# An antibody against a putative Se/S carrier protein-like domain

How do you hold a surface where greasy side chains, charges and exposed backbone lie side by side? Covering the greasy parts pays, but every polar group that loses its water needs a new partner. That is the problem posed by our target, a putative Se/S carrier protein-like domain-containing protein from the Terrabacteria group. Every structure and outcome here is computed; none comes from an experiment.

The target is: MRAKRPTLVITFPTTTAALSWERQCMERKVPGRLIPVPVTITADCGLAWAMPLAERGRLSEMDGPYSALFEMEL

The starting antibody Fv is: VH: QVQLVQSGAEVKKPGSSVKVSCKASGGSIRNLAISWVRQAPGQGLEWMGWIIPRYVVVNYAQKFQGRVIITADESSNTAYMELNSLKSEDTAVYYCAKPISSYLGRILVIEPNALDIWGQGTMVTVSS VL: DIVLTQTPLSLPVSLGDQASISCRSSQSLLYNGVENLLHWYLQKPGQSPKLLIYKASNRHSGVPDRFSGSGSGTDFTLKISRVEAEDLGVYFCSQNKYLNRATFGAGTKLELK

Antibody residues carry H: or L: for heavy or light chain, numbered sequentially along each. Unprefixed residues are the target's. The site spans a helix around Arg56 to Ser60, a loop from Met62 to Tyr66, a strand from Ser67 to Glu71, and a second loop around Thr42. A script chooses the edits and applies them to the template, the leading design at that moment.

## Along the target's strand

We begin in CDR-H3 with H:Leu108Ala and H:Ile110Met. H:Leu108 only grazes Leu69, Phe70 and Glu71, while H:Ile110 hydrogen-bonds with Leu69, backbone to backbone. The design ranks worse than the template and cannot be placed reliably on the target. Perhaps losing the β-branched isoleucine loosens an extended backbone, but either edit could be responsible.

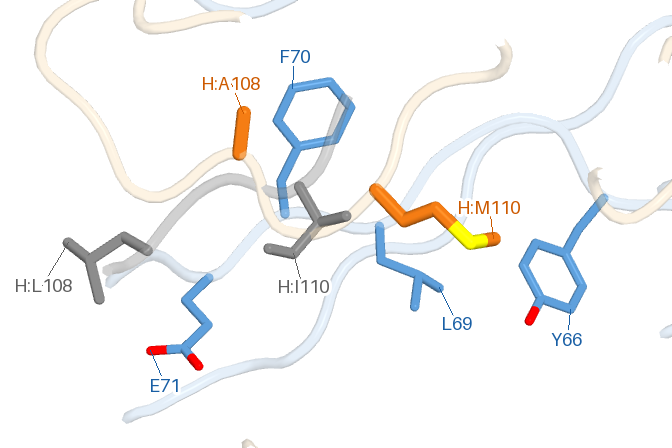
H:Ile110Met and H:Leu108Ala beside Tyr66, Leu69, Phe70 and Glu71, with old side chains gray, new ones orange and target residues blue. Here and below, any dashes link polar atoms that lie close in one sampled model; the description keeps to bonds found in a majority of the models.

In CDR-H2, H:Tyr55Phe removes the hydroxyl from a residue that lies against Arg56 and Glu71 and hydrogen-bonds to the latter. Predicted binding is essentially unchanged, and the template stays. The phenylalanine contacts Leu53, Arg56, Leu69 and Glu71, with a backbone hydrogen bond to Arg56, and H:Pro112 now meets Ser67. The hydroxyl seems dispensable, or else the new contacts compensate for it.

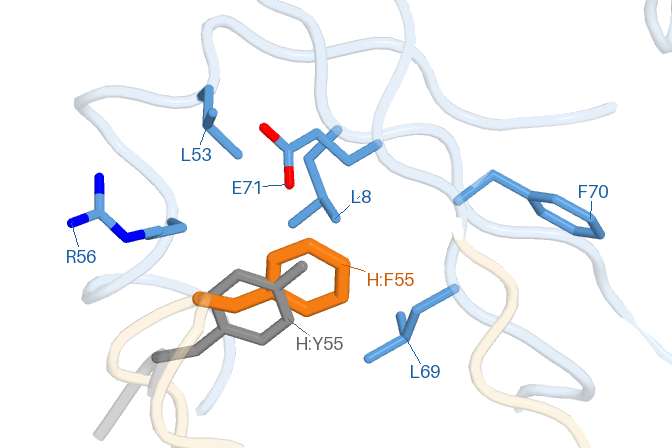
H:Tyr55Phe with Leu8, Leu53, Arg56, Leu69, Phe70 and Glu71.

Next, H:Ile110Leu alters the backbone partner of Leu69, while L:Tyr31Trp enlarges a CDR-L1 ring that brushes Asp44, Ser67 and Ala68. This design scores below the template, with an uncertain binding position. Again a β-branch is lost, although the bulky indole is an equally plausible cause.

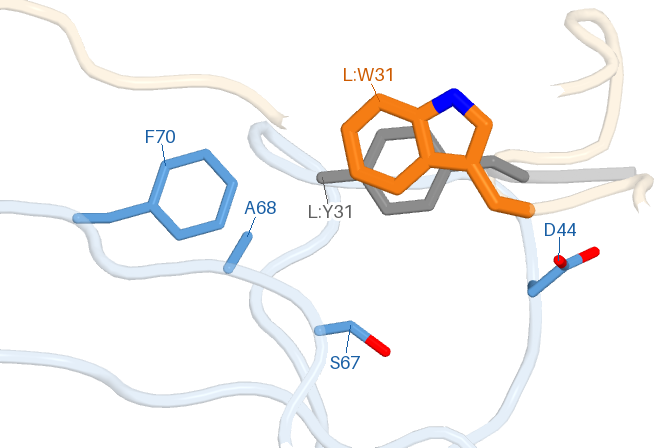
L:Tyr31Trp, laid onto the template's pose, near Asp44, Ser67, Ala68 and Phe70.

## The light chain and the loop around Tyr66

L:Leu99His changes a CDR-L3 residue that pairs its backbone with Tyr66 and rests against Tyr66 and Ser67. The design ranks about level with the template and is not kept. Histidine trades those contacts for a hydrogen bond to the Ser67 backbone. Elsewhere, H:Tyr55 reaches Leu8, H:Arg54 forms a backbone hydrogen bond with Arg56, and H:Arg30 approaches that same positive residue. Gains and losses may simply cancel.

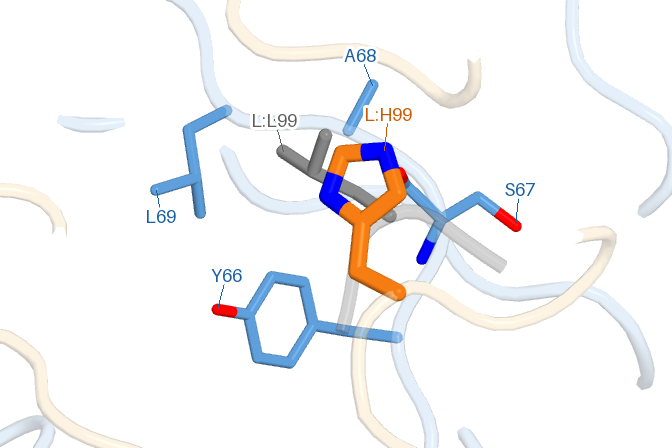
L:Leu99His with Tyr66, Ser67, Ala68 and Leu69.

L:Tyr31Arg puts a positive charge where the ring skims Asp44, Ser67 and Ala68. It scores about the same, so the template stands. You might imagine a salt bridge to Asp44, but the modelled complex is too uncertain to support one.

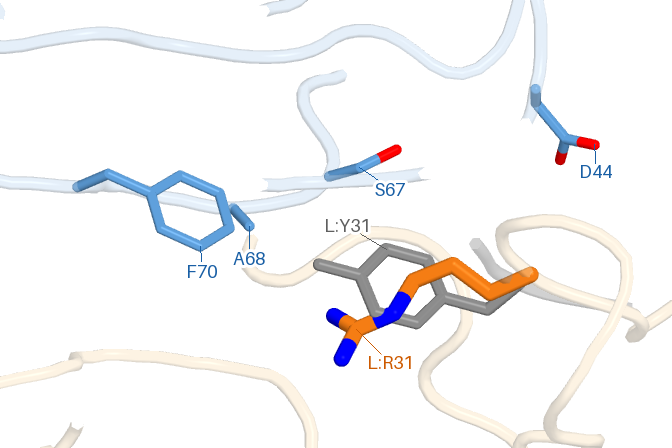
L:Tyr31Arg, laid onto the template's pose, near Asp44, Ser67, Ala68 and Phe70.

Now take L:Asn100Asp with L:Arg101Ile. The asparagine hydrogen-bonds to the backbone of Gly64 and Tyr66 and touches Pro65 and Tyr66; the arginine forms a salt bridge with Asp63 and leans on Pro65. Together the edits are predicted to destabilize the complex, and no dependable arrangement emerges. Removing a positive charge and adding a negative one near Asp63 is a likely cause, though we cannot separate the two.

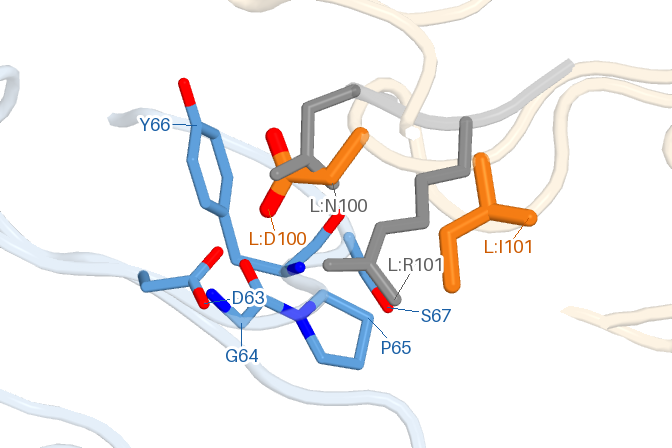
L:Asn100Asp and L:Arg101Ile, laid onto the template's pose, beside the target from Asp63 to Ser67.

L:Asn100Pro replaces that same asparagine alone, removing the amide that bonds to Gly64 and Tyr66. Predicted binding is far stronger, and this becomes the template. Yet proline makes only glancing contact with Tyr66. The heavy chain gains the same contacts as with L:Leu99His, so those are unlikely to be the whole explanation. Proline restricts backbone rotation and may hold CDR-L3 in a shape that already fits.

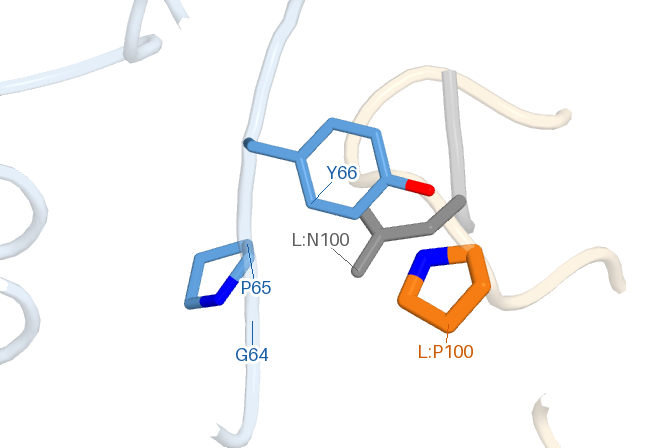
L:Asn100Pro with Gly64, Pro65 and Tyr66.

With proline next door, we revisit L:Leu99His. Here the leucine still pairs its backbone with Tyr66 and lies against it. This time the design ranks far worse, and its placement is unresolved. A stiffer loop may no longer be able to adjust around histidine. An edit that is neutral in one template need not be neutral in another.

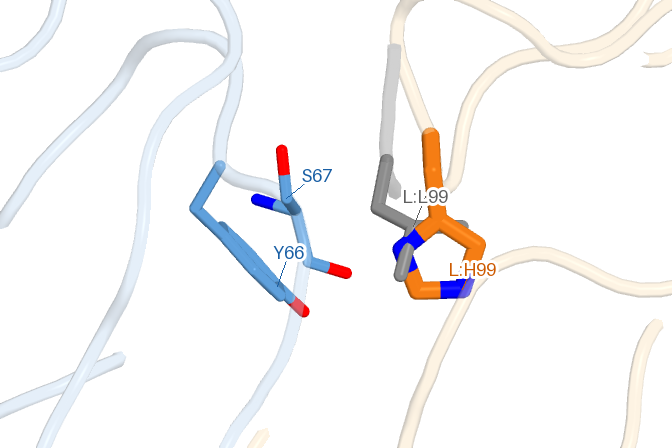
L:Leu99His with Tyr66 and Ser67.

## The two flanks of the site

H:Tyr55Pro removes a ring that, in this template, contacts Leu8, Leu69, Phe70 and Glu71 and hydrogen-bonds to the Glu71 backbone. The design scores far below the template and yields no trustworthy complex. Since phenylalanine is tolerated on the starting design, the aromatic surface probably matters, though proline may also distort CDR-H2.

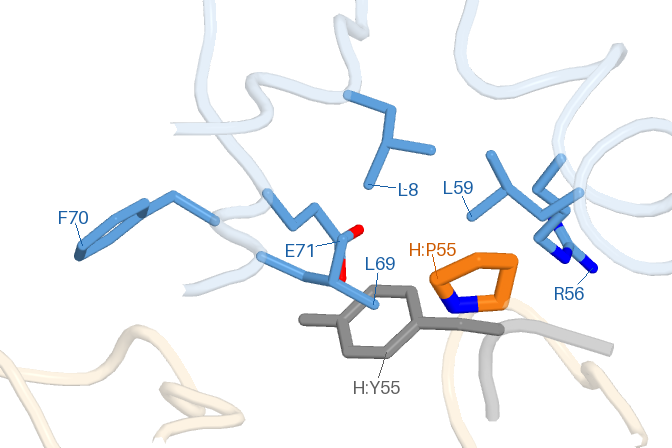
H:Tyr55Pro with Leu8, Arg56, Leu59, Leu69, Phe70 and Glu71.

The next design combines H:Leu108Tyr and L:Asn32Gly. The leucine is marginally in touch with Leu69 and Phe70. The asparagine sits against Thr42 and Ala43 and hydrogen-bonds to Asp44 through both its side chain and its backbone. Predicted binding is much weaker. The new tyrosine only skims the strand, and glycine retains just the backbone bond. H:Tyr55 shifts from Phe70 toward Arg56, bonding to the side chain of Glu71 instead of its backbone, and H:Val56 leaves Arg56. I suspect the lost asparagine contacts, but neither edit is tested alone.

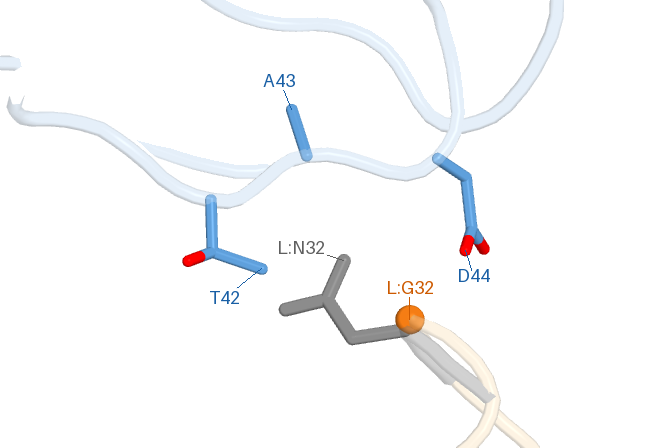
L:Asn32Gly with Thr42, Ala43 and Asp44.

L:Tyr98Arg replaces a CDR-L3 ring resting on Pro13 and Pro65. The edit is predicted to destabilize the complex greatly. Arginine keeps Pro65 but loses Pro13; H:Tyr55 also loses Phe70 and the Glu71 backbone, and H:Val56 loses Arg56. Aromatic faces stack well against proline rings, and a flexible, charged chain is probably a poor substitute.

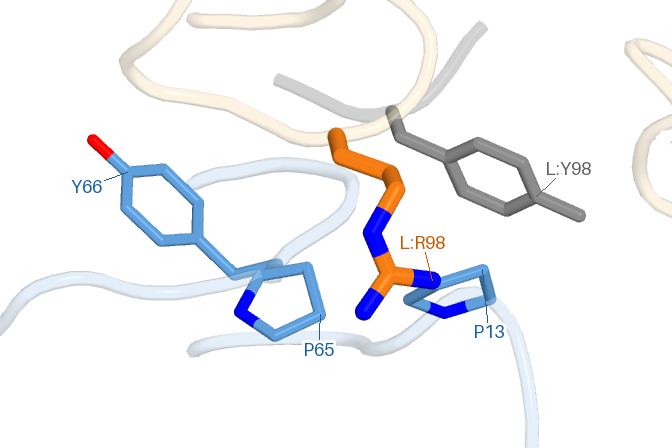
L:Tyr98Arg with Pro13, Pro65 and Tyr66.

## Beside the helix and back along the strand

H:Ala33Val and H:Val57Ala come together. The CDR-H1 alanine has no persistent contact with the target, while the CDR-H2 valine touches Leu59. The design ranks far better, and both edits enter the template. H:Val33 stays off the target, and H:Ala57 still meets Leu59. H:Tyr55 gains Arg56, Leu59 and a bond to the Glu71 side chain, giving up Phe70 and the Glu71 backbone, while H:Val56 releases Arg56. The pair may reseat CDR-H2 against the helix. But a similar shift accompanies the much weaker prediction for H:Leu108Tyr with L:Asn32Gly, so contacts explain little, and neither edit can claim the credit.

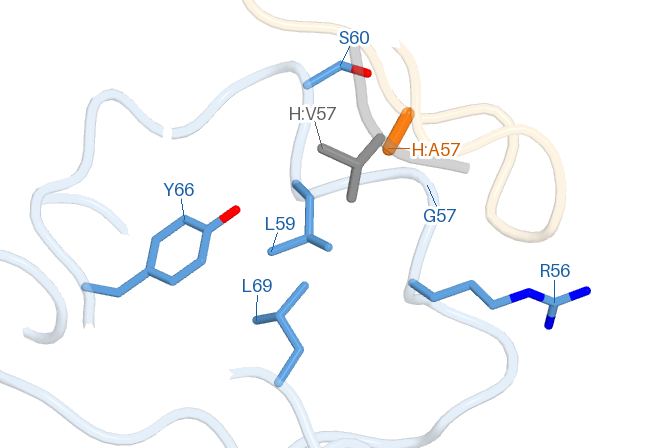
H:Val57Ala with Arg56, Gly57, Leu59, Ser60, Tyr66 and Leu69.

L:Tyr31Phe takes the hydroxyl off the ring lying loosely by Asp44, Ser67 and Ala68. It scores below the template, even though phenylalanine settles against Ser67. Given the neutral result for arginine on the starting design, this spot may prefer a polar tip, but the evidence is thin.

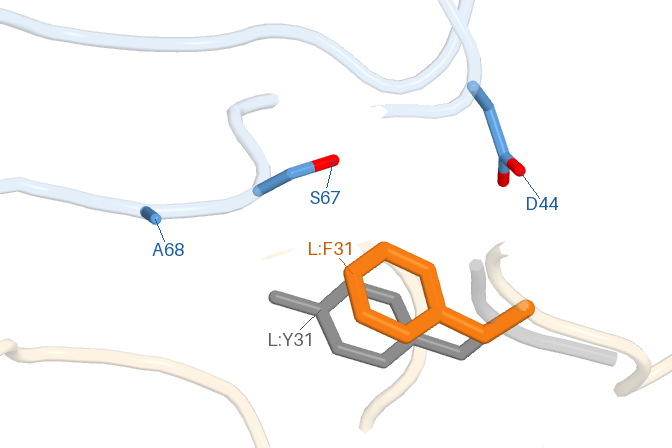
L:Tyr31Phe with Asp44, Ser67 and Ala68.

H:Ile107Met changes a CDR-H3 side chain in contact with Glu71. Predicted binding is weaker. Methionine keeps that contact, and L:Tyr31 gains packing and a hydrogen bond at Ser67, but H:Asn59 loses its bond to the Met62 backbone. That loss, or methionine's greater flexibility, may outweigh the gains.

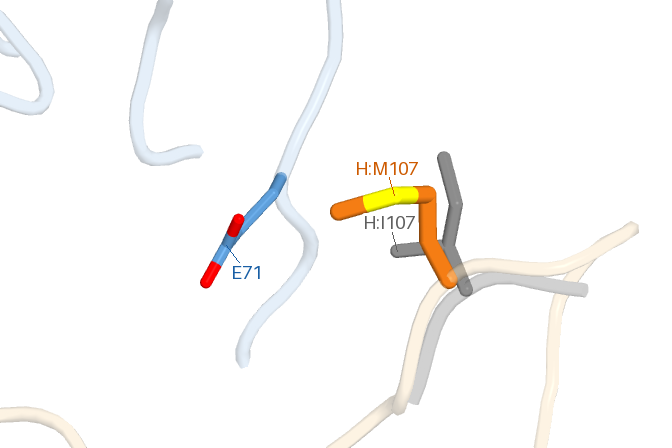
H:Ile107Met with Glu71.

H:Val58Ala trims a CDR-H2 residue whose backbone hydrogen-bonds to Ser60. The edit is predicted to stabilize the complex and is carried forward. The bond persists and no new contact appears, so the reason is unclear; a smaller side chain may let the loop settle more comfortably.

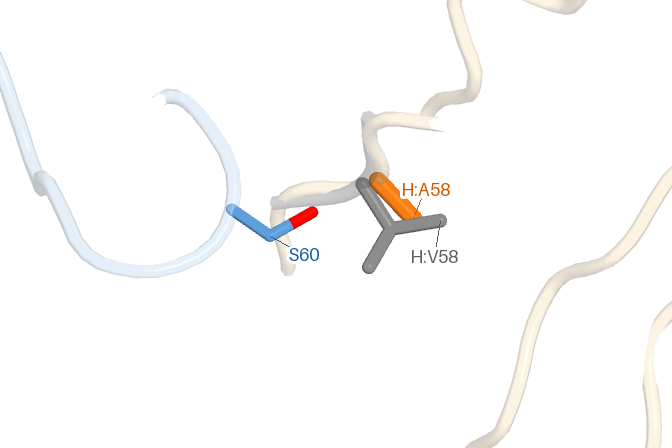
H:Val58Ala with Ser60.

H:Ala58Ser adds a hydroxyl at that same backbone partner of Ser60. The design ranks about the same, and alanine stays. Serine preserves the bond and adds no contact, which suggests that small size matters more here than polarity.

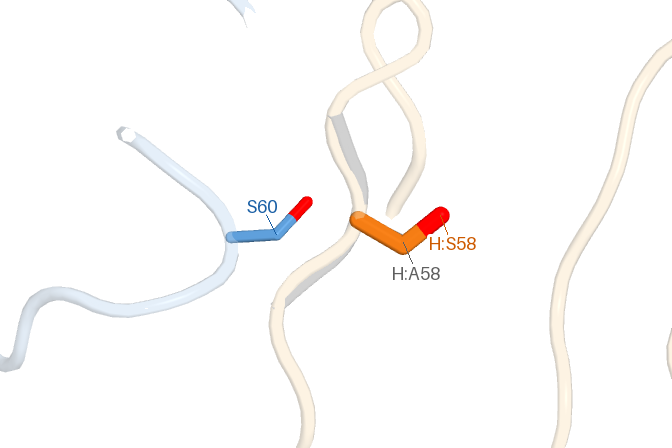
H:Ala58Ser with Ser60.

## What this target wants

The best design carries H:Ala33Val, H:Val57Ala, H:Val58Ala and L:Asn100Pro. It scores far above the start, and its interface is predicted with confidence.

Its sequence is: VH: QVQLVQSGAEVKKPGSSVKVSCKASGGSIRNLVISWVRQAPGQGLEWMGWIIPRYVAANYAQKFQGRVIITADESSNTAYMELNSLKSEDTAVYYCAKPISSYLGRILVIEPNALDIWGQGTMVTVSS VL: DIVLTQTPLSLPVSLGDQASISCRSSQSLLYNGVENLLHWYLQKPGQSPKLLIYKASNRHSGVPDRFSGSGSGTDFTLKISRVEAEDLGVYFCSQNKYLPRATFGAGTKLELK

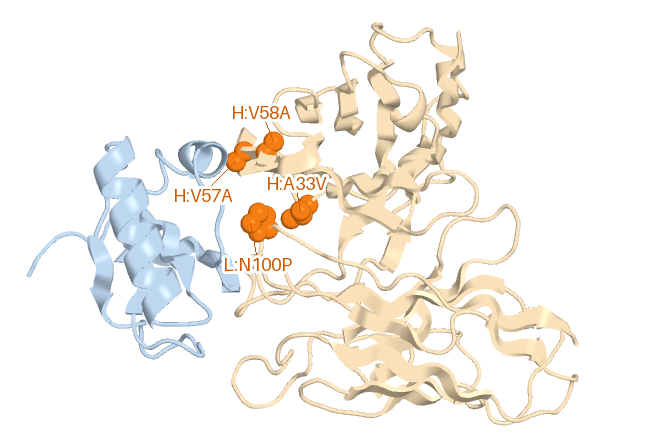
The final complex, with the target pale blue, the antibody pale orange and side chains that differ from the start as orange spheres.

The predictions favor a binder that engages the target's backbone: H:Ile110 at Leu69, L:Leu99 at Tyr66, H:Asn59 at Leu59 and Met62, and L:Asn32 at Thr42 and Asp44. They favor aromatic rings at H:55, between helix and strand, and at L:98, against Pro13 and Pro65. In the final model, H:Leu104 and H:Val109 cover Phe70, while L:Arg101 and H:Arg54 answer the charges of Asp63 and Glu71.

The improvements come from residues with little side-chain contact in their new form, probably through loop shape: proline at L:100, a small residue at H:58, and H:Val33 together with H:Ala57.

The predictions argue against proline at H:55, arginine at L:98, histidine at L:99 beside L:Pro100, phenylalanine at L:31 and methionine at H:107. More tentatively, since these are only edited in pairs, they favor keeping H:Leu108, H:Ile110, L:Asn32 and L:Arg101, and keeping negative charge away from Asp63.